# Fitting a minibinder to CopC

A phenylalanine juts from a strand of the copper resistance protein CopC, from unclassified Gammaproteobacteria, and two helices of an 87-residue minibinder close around it. All structures here are modeled, and every verdict on binding is a prediction drawn from them, not a measurement.

Target sequence: MKTNISKLTGFVLVMAALLAAPTDRAKAAELSAPMIYVDAPVSDAPVNSPVQVTLHFEAPNGSEIDVASFQVLYRFGIFKKDITKQILRFVTLTSTGLTGSTPPDLPPGLHTLIIRIRDTQHRLGEQILSLRVDR

Starting binder: QFRFYLYFRANSKFRELAEKIERIFEKAIEEGEEDEEEALEKLKEEIEKELDKYPFYDFSDEDFYEFMPQVAAAAEALIAAIRRRRR

Structure prediction before any mutation:
Amino acid sequence: MKTNISKLTGFVLVMAALLAAPTDRAKAAELSAPMIYVDAPVSDAPVNSPVQVTLHFEAPNGSEIDVASFQVLYRFGIFKKDITKQILRFVTLTSTGLTGSTPPDLPPGLHTLIIRIRDTQHRLGEQILSLRVDR
Amino acid sequence: QFRFYLYFRANSKFRELAEKIERIFEKAIEEGEEDEEEALEKLKEEIEKELDKYPFYDFSDEDFYEFMPQVAAAAEALIAAIRRRRR
Repeated sequence: MKTNISKLTGFVLVMAALLAAPTDRAKAAELSAPMIYVDAPVSDAPVNSPVQVTLHFEAPNGSEIDVASFQVLYRFGIFKKDITKQILRFVTLTSTGLTGSTPPDLPPGLHTLIIRIRDTQHRLGEQILSLRVDR
Repeated sequence: QFRFYLYFRANSKFRELAEKIERIFEKAIEEGEEDEEEALEKLKEEIEKELDKYPFYDFSDEDFYEFMPQVAAAAEALIAAIRRRRR
């Protein structure tokens, strides 16, 4: 079993950078793209399928979330496969977020998803969700 | 010669896809590209094109989860072989 840790390190750095707070109104301009927050699962601890997933979205001021732009990619090393249609069968997606679960037969192992959403100005927000499945 | 171990365990569902991807790797080996970034980009493009042809319901198939890590490992092995030849 190799090196899933490097992906977690990347996720942490991205989230930390998004929390940097300048001293003026430029904070909104620094975050001039939609944000995706993972509300559940809340830890890197192994989980059992089906895994409950809760996300919420935040659009920059003056724009709205474009729900139709929602995309999920399953990552296999350097390769990605768009699985948005499969995911949409298991979740409720709105302009404020997503709630639902993975399929109940998700095999044990590390599953890495790239979640994307755009705002009405077509700016891309992206988040990586890694799920360590025990059962 | 490149072969996926998974295709011996999968019945017929992934056989056609596995054969297509094996041919993509064989072609990459024959071309002998020495630039690992260019070789990797071409593999990514060709393999993702084949993956996009398959129905997304394959995502819920346990054999798919066994298959795709082998494809990723094969790509890493090819890149390692390119690096060895340049030394």

That residue, target Phe79, meets binder Lys44, Ile47 and Glu48 on helix 3 and Val71 and Ala75 on helix 4. Helix 4 also covers target Tyr74 and Phe76, while the connecting loop reaches target Ile83 and Gln86. Mutations always belong to the binder.

## Round 1

On helix 3, Leu43 grazes target Phe79, while Glu48 presses against it and hydrogen-bonds to the target's Lys80 backbone. Does L43I+E48Q improve, impair or maintain binding?

It likely maintains it, and the starting design remains the current lead. Gln48 keeps the hydrogen bond, but both positions release Phe79, suggesting those contacts are dispensable.

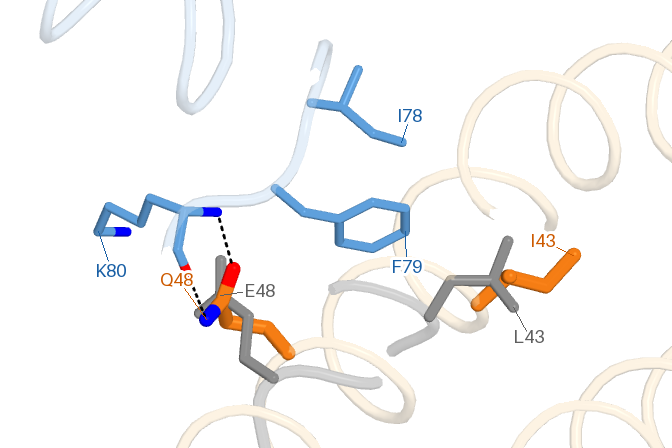
L43I+E48Q, with old side chains gray, new ones orange, and target Ile78, Phe79 and Lys80 blue. Throughout, dashed lines are the polar contacts of just the one model drawn; the discussion ignores those that don't recur across predictions.

## Round 2

E48L+F59D replaces that same glutamate and the loop phenylalanine lying against target Ile83 and Gln86. Is binding gained or reduced?

Reduced, by prediction, and the pair is dropped. No reliable pose emerges; losing either a hydrogen-bonding side chain or the ring's packing could be responsible.

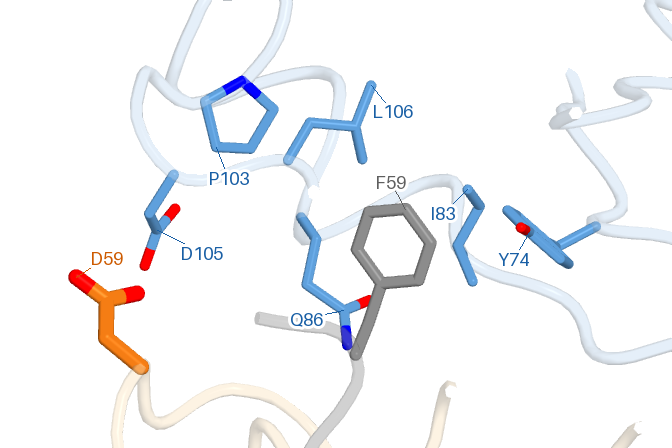
F59D laid onto the earlier pose, near target Ile83, Gln86 and Asp105.

## Round 3

F59H+F64Y alters the loop ring and helix 4's Phe64, which touches target Phe76. Would this variant bind better or worse than the current lead?

Worse; predicted binding drops, so the lead stands. The variant's placement is uncertain, but more polar rings may suit these greasy surfaces poorly.

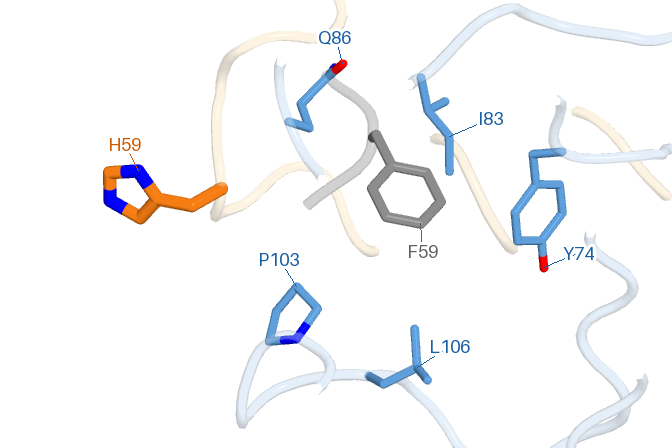
F59H laid onto the earlier pose, near target Tyr74, Ile83 and Gln86.

## Round 4

Binder Leu40 rests on target Ile78, while Lys44 and Ala75 flank target Phe79. Is L40F+K44I+A75W cause for worry?

Yes, binding is predicted to worsen, and the set is discarded. The model finds no convincing fit, perhaps because larger rings crowd the space around Phe79.

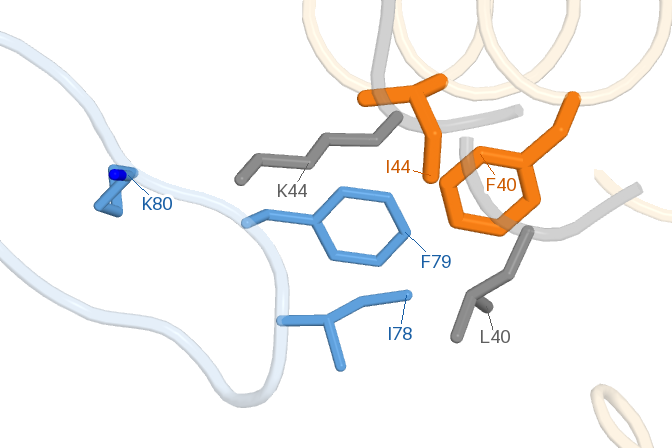
L40F+K44I beside target Ile78, Phe79 and Lys80.

## Round 5

On helix 4, Glu62 has no lasting partner and Met68 touches target Phe76. What is E62A+M68L likely to do to binding?

Likely improve it, and this becomes the current lead. Ala62 meets target Asp105, and Leu68 spans target Tyr74 and Phe76. Binder Val71 and Ala72 join in on Phe76, and binder Asp58 forms a salt bridge with target Arg89. Less acid repulsion, snugger packing or both may contribute.

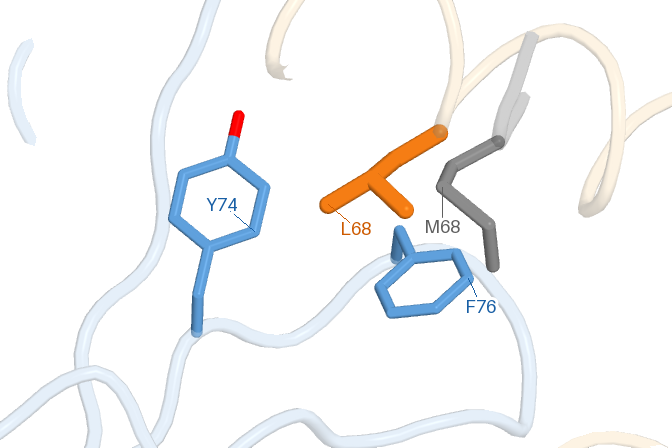
M68L beside target Tyr74 and Phe76.

## Round 6

I47A+E48D+L68I changes two partners of target Phe79 and the leucine on target Tyr74 and Phe76. Is binding gained or reduced?

Greatly reduced in the prediction, so none is kept. No trustworthy pose remains. Shorter side chains may uncover Phe79, and isoleucine, branching nearer the backbone, may fit differently from leucine.

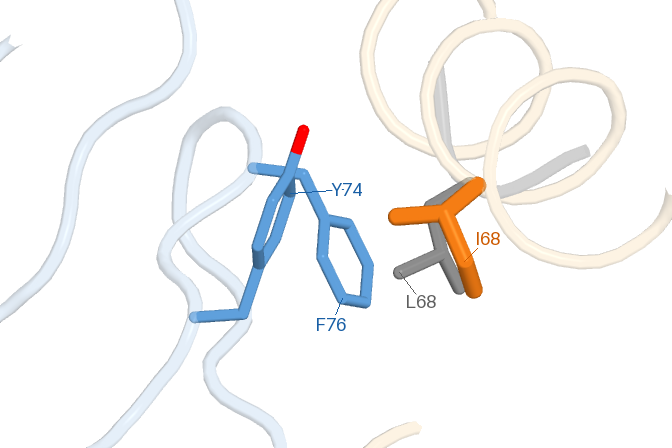
L68I beside target Tyr74 and Phe76.

## Round 7

Binder Leu40 and Ile47 touch target Ile78 and Phe79, respectively. Would L40Q+I47L bind better or worse?

Far worse, the model predicts, leaving the lead unchanged. Without a dependable pose the cause is unclear, though Phe79 may need isoleucine's particular shape.

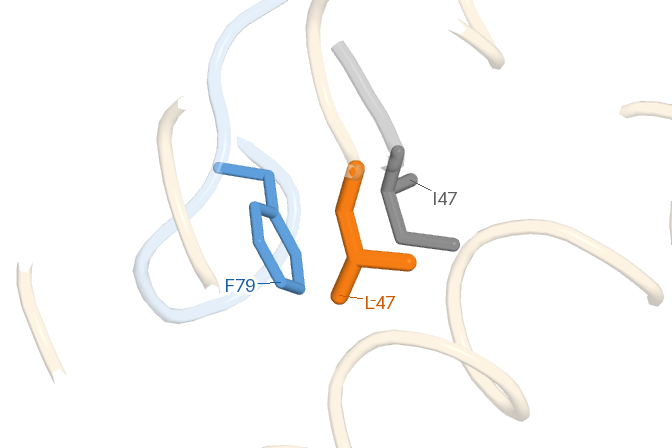
I47L beside target Phe79.

## Round 8

On helix 4, Glu66 makes no steady contact and Ala72 sits against target Phe76. Might E66R+A72F wreck binding?

Yes, predicted binding falls sharply, and the pair is rejected. The binder cannot be placed with confidence; a ring may simply be too large for alanine's spot.

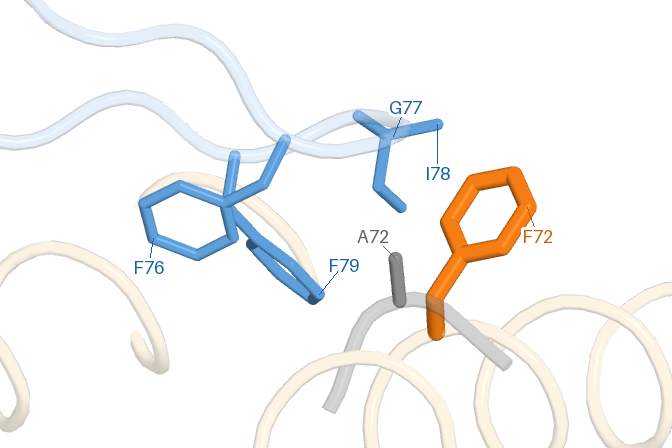
A72F beside target Phe76, Gly77, Ile78 and Phe79.

## Round 9

Helix 3's Leu51 shares target Phe76 with binder Leu68, which also touches target Tyr74. Does L51D+L68I improve, impair or maintain binding?

It likely impairs it severely, so the lead stays. The pose is unresolved, but burying a charge against Phe76 could be costly, as could reshaping position 68.

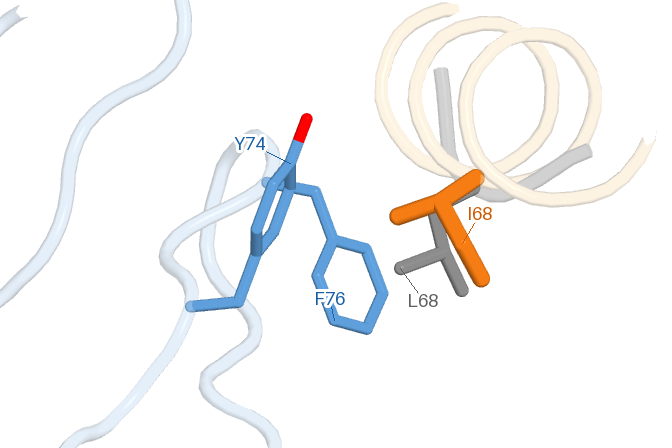
L68I near target Tyr74 and Phe76.

## Round 10

Binder Tyr65 touches target Tyr74, Leu106 and Pro107; helix 2's Glu19 and helix 4's Pro69 lack steady partners. Is binding gained or reduced with E19K+Y65L+P69D?

Gained, by prediction, and all three carry forward. Leu65 retains Tyr74 and Pro107, while Lys19 and Asp69 stay unengaged. Binder Phe59, Ala62 and Phe64 pick up target Ile87, Pro107 and Lys81, respectively, as Leu40 loosens from target Ile78. Removing proline may let helix 4 settle, though no mutation is tested alone.

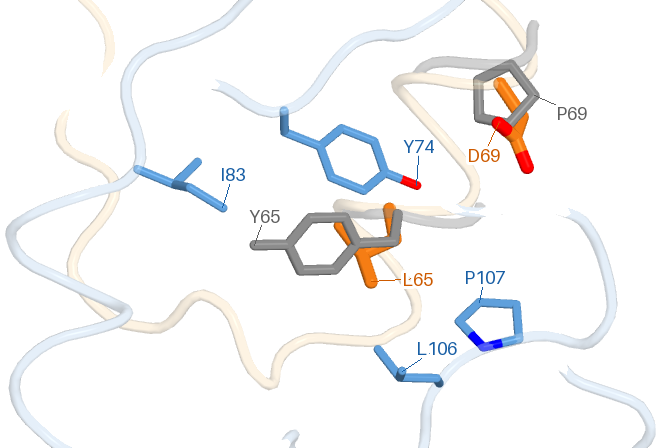
Y65L+P69D beside target Tyr74, Ile83, Leu106 and Pro107.

## Round 11

The loop's Asp58 pairs with target Arg89, and Leu68 bridges target Tyr74 and Phe76. Would D58E+L68I bind better or worse?

Far worse in the model, and neither is kept. The pose shifts, the salt bridge disappears, Ile68 trades Tyr74 for target Phe79, and binder Phe59 loses packing. Even conservative swaps can apparently misalign this interface.

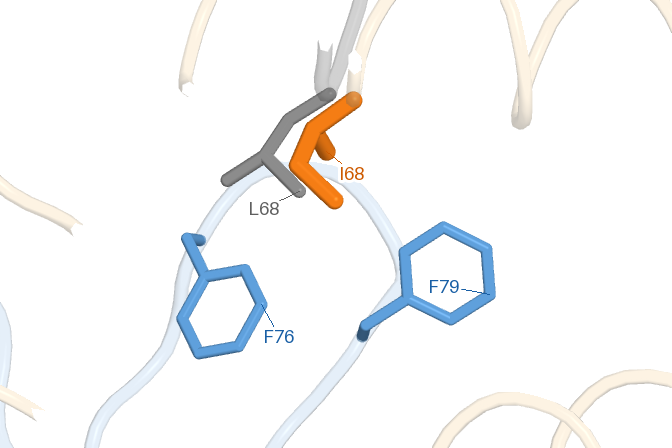
L68I near target Phe76 and Phe79, with the old binder laid onto the new pose.

## Round 12

Binder Phe59 nestles among target Tyr74, Ile83, Gln86, Ile87 and Pro103, while helix 4's Asp61 has no regular contact. Is F59I+D61L cause for worry?

No, it is predicted to enhance binding greatly and becomes the current lead. In a shifted pose, Ile59 disengages and Leu61 covers target Phe90 and Pro103. Target Lys81 gains a salt bridge from binder Asp52 and packing from Leu68, while binder Asp69 hydrogen-bonds to target Tyr74. Together these seem to outweigh the lost ring.

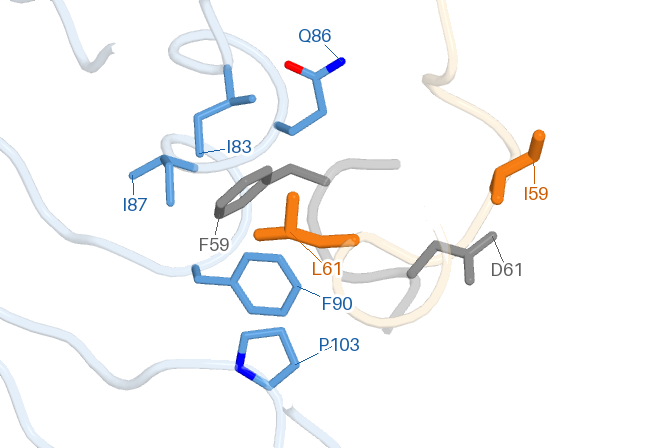
F59I+D61L near target Ile87, Phe90 and Pro103, with the old binder laid onto the new pose.

## Round 13

Binder Lys44 and Glu48 line target Phe79, with Glu48 also holding the target's Lys80 backbone. What should K44R+E48N do to binding?

Likely maintain it, so the lead is retained. Asn48 only brushes Lys80, but Arg44 keeps Phe79 and hydrogen-bonds to the target's Ile78 backbone, possibly compensating.

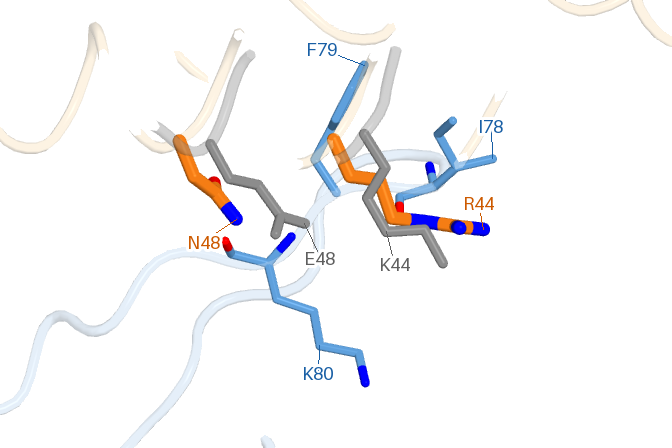
K44R+E48N beside target Ile78, Phe79 and Lys80.

## Round 14

Binder Leu40 now grazes target Ile78, Glu66 touches target Pro107, and Leu68 meets target Tyr74, Phe76 and Lys81. Is binding gained or reduced with L40Q+E66R+L68N?

Reduced, as computed, and the set is dropped. Gln40 contacts Ile78 and Arg66 hydrogen-bonds to the target's Asp105 backbone, but Asn68 loses Lys81. A polar amide between aromatic rings may cost more than those gains repay.

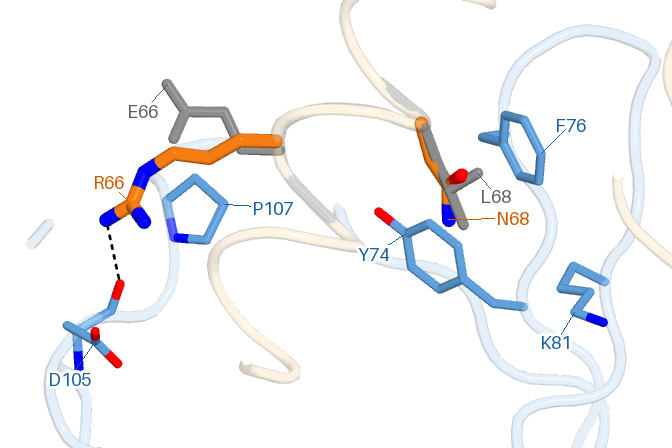
E66R+L68N beside target Tyr74, Phe76, Lys81, Asp105 and Pro107.

## Round 15

The loop's Tyr57 leans on target Lys85, and Ala72 on target Phe76. Would Y57D+A72G bind better or worse?

Neither; predicted binding is about the same, and the lead holds. Asp57 makes a backbone hydrogen bond with target Arg89, while Gly72 only skims Phe76. New packing by binder Phe56 and Val71 may offset the losses.

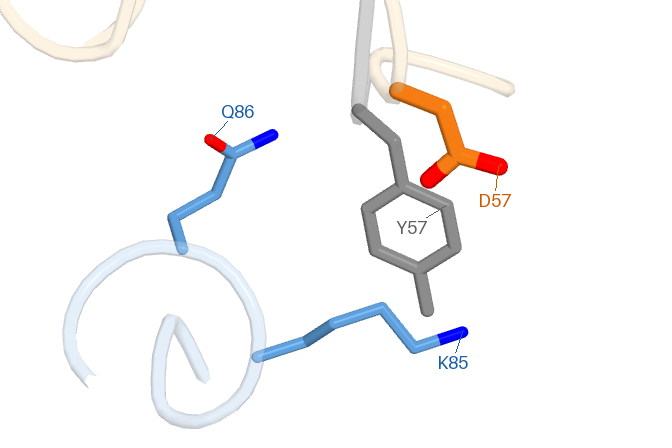
Y57D beside target Lys85 and Gln86.

## Round 16

Binder Ile47, Ala62 and Ala72 touch target Phe79, Asp105 and Phe76, respectively. Might I47M+A62D+A72Q wreck binding?

Yes, a steep decline is predicted, and the variant is set aside. Each position keeps its partner, but Asp62 puts negative charge beside Asp105, and the salt bridge to target Lys81 breaks. Repulsion is plausible, perhaps alongside crowding from Gln72.

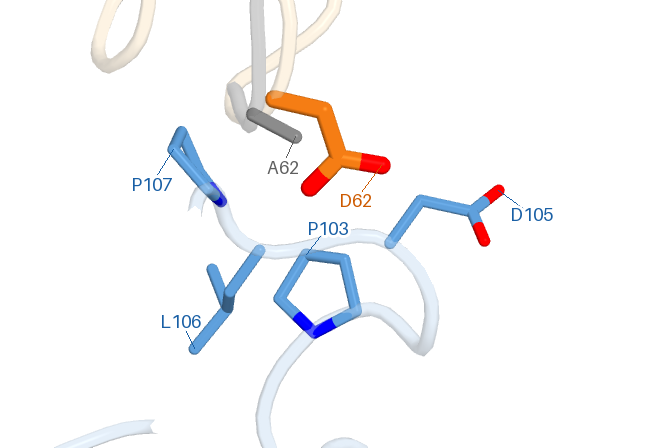
A62D beside target Pro103, Asp105, Leu106 and Pro107.

## Round 17

Binder Leu51 contacts target Phe76, and Glu66 contacts target Pro107. Does L51I+E66L improve, impair or maintain binding?

It likely maintains it and is not adopted. Both contacts survive and Ile51 adds target Lys81, suggesting some freedom at these positions.

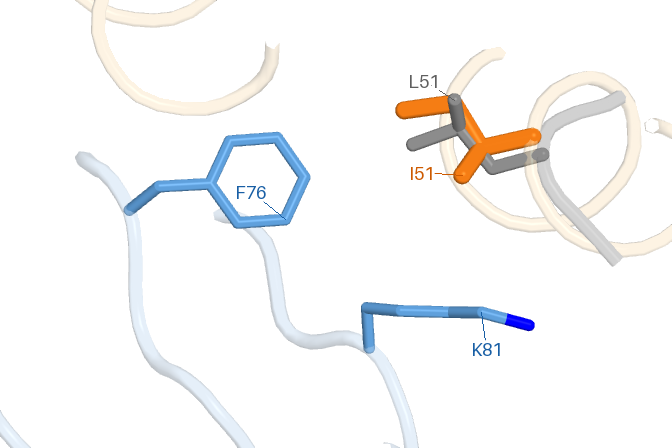
L51I beside target Phe76 and Lys81.

## What does CopC want from a binder?

The best design comes from round 12, combines E19K+F59I+D61L+E62A+Y65L+M68L+P69D, and is predicted to bind far better than the start.

Final binder: QFRFYLYFRANSKFRELAKKIERIFEKAIEEGEEDEEEALEKLKEEIEKELDKYPFYDISLADFLEFLDQVAAAAEALIAAIRRRRR

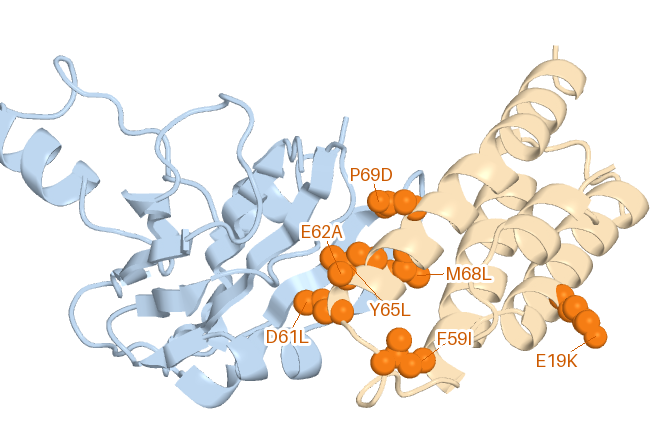
The final complex, with the target pale blue, the binder pale orange and mutated side chains as orange spheres.

Because mutations come in groups, preferences at single positions are inferences. The predictions favor aliphatic side chains against the target's rings: Ile47 on Phe79, leucine or isoleucine at 51 on Phe76, Leu65 on Tyr74, Leu68 across Tyr74 and Phe76, and Leu61 on Phe90. Around them they favor polar links from binder Glu48, Asp52 and Asp69 to the target's Lys80 backbone, Lys81 and Tyr74, respectively, with small residues at binder positions 62 and 72.

They argue against an acid facing target Asp105 or Phe76, bulk at binder positions 72 and 75, replacing Ile47, and isoleucine or asparagine in place of Leu68.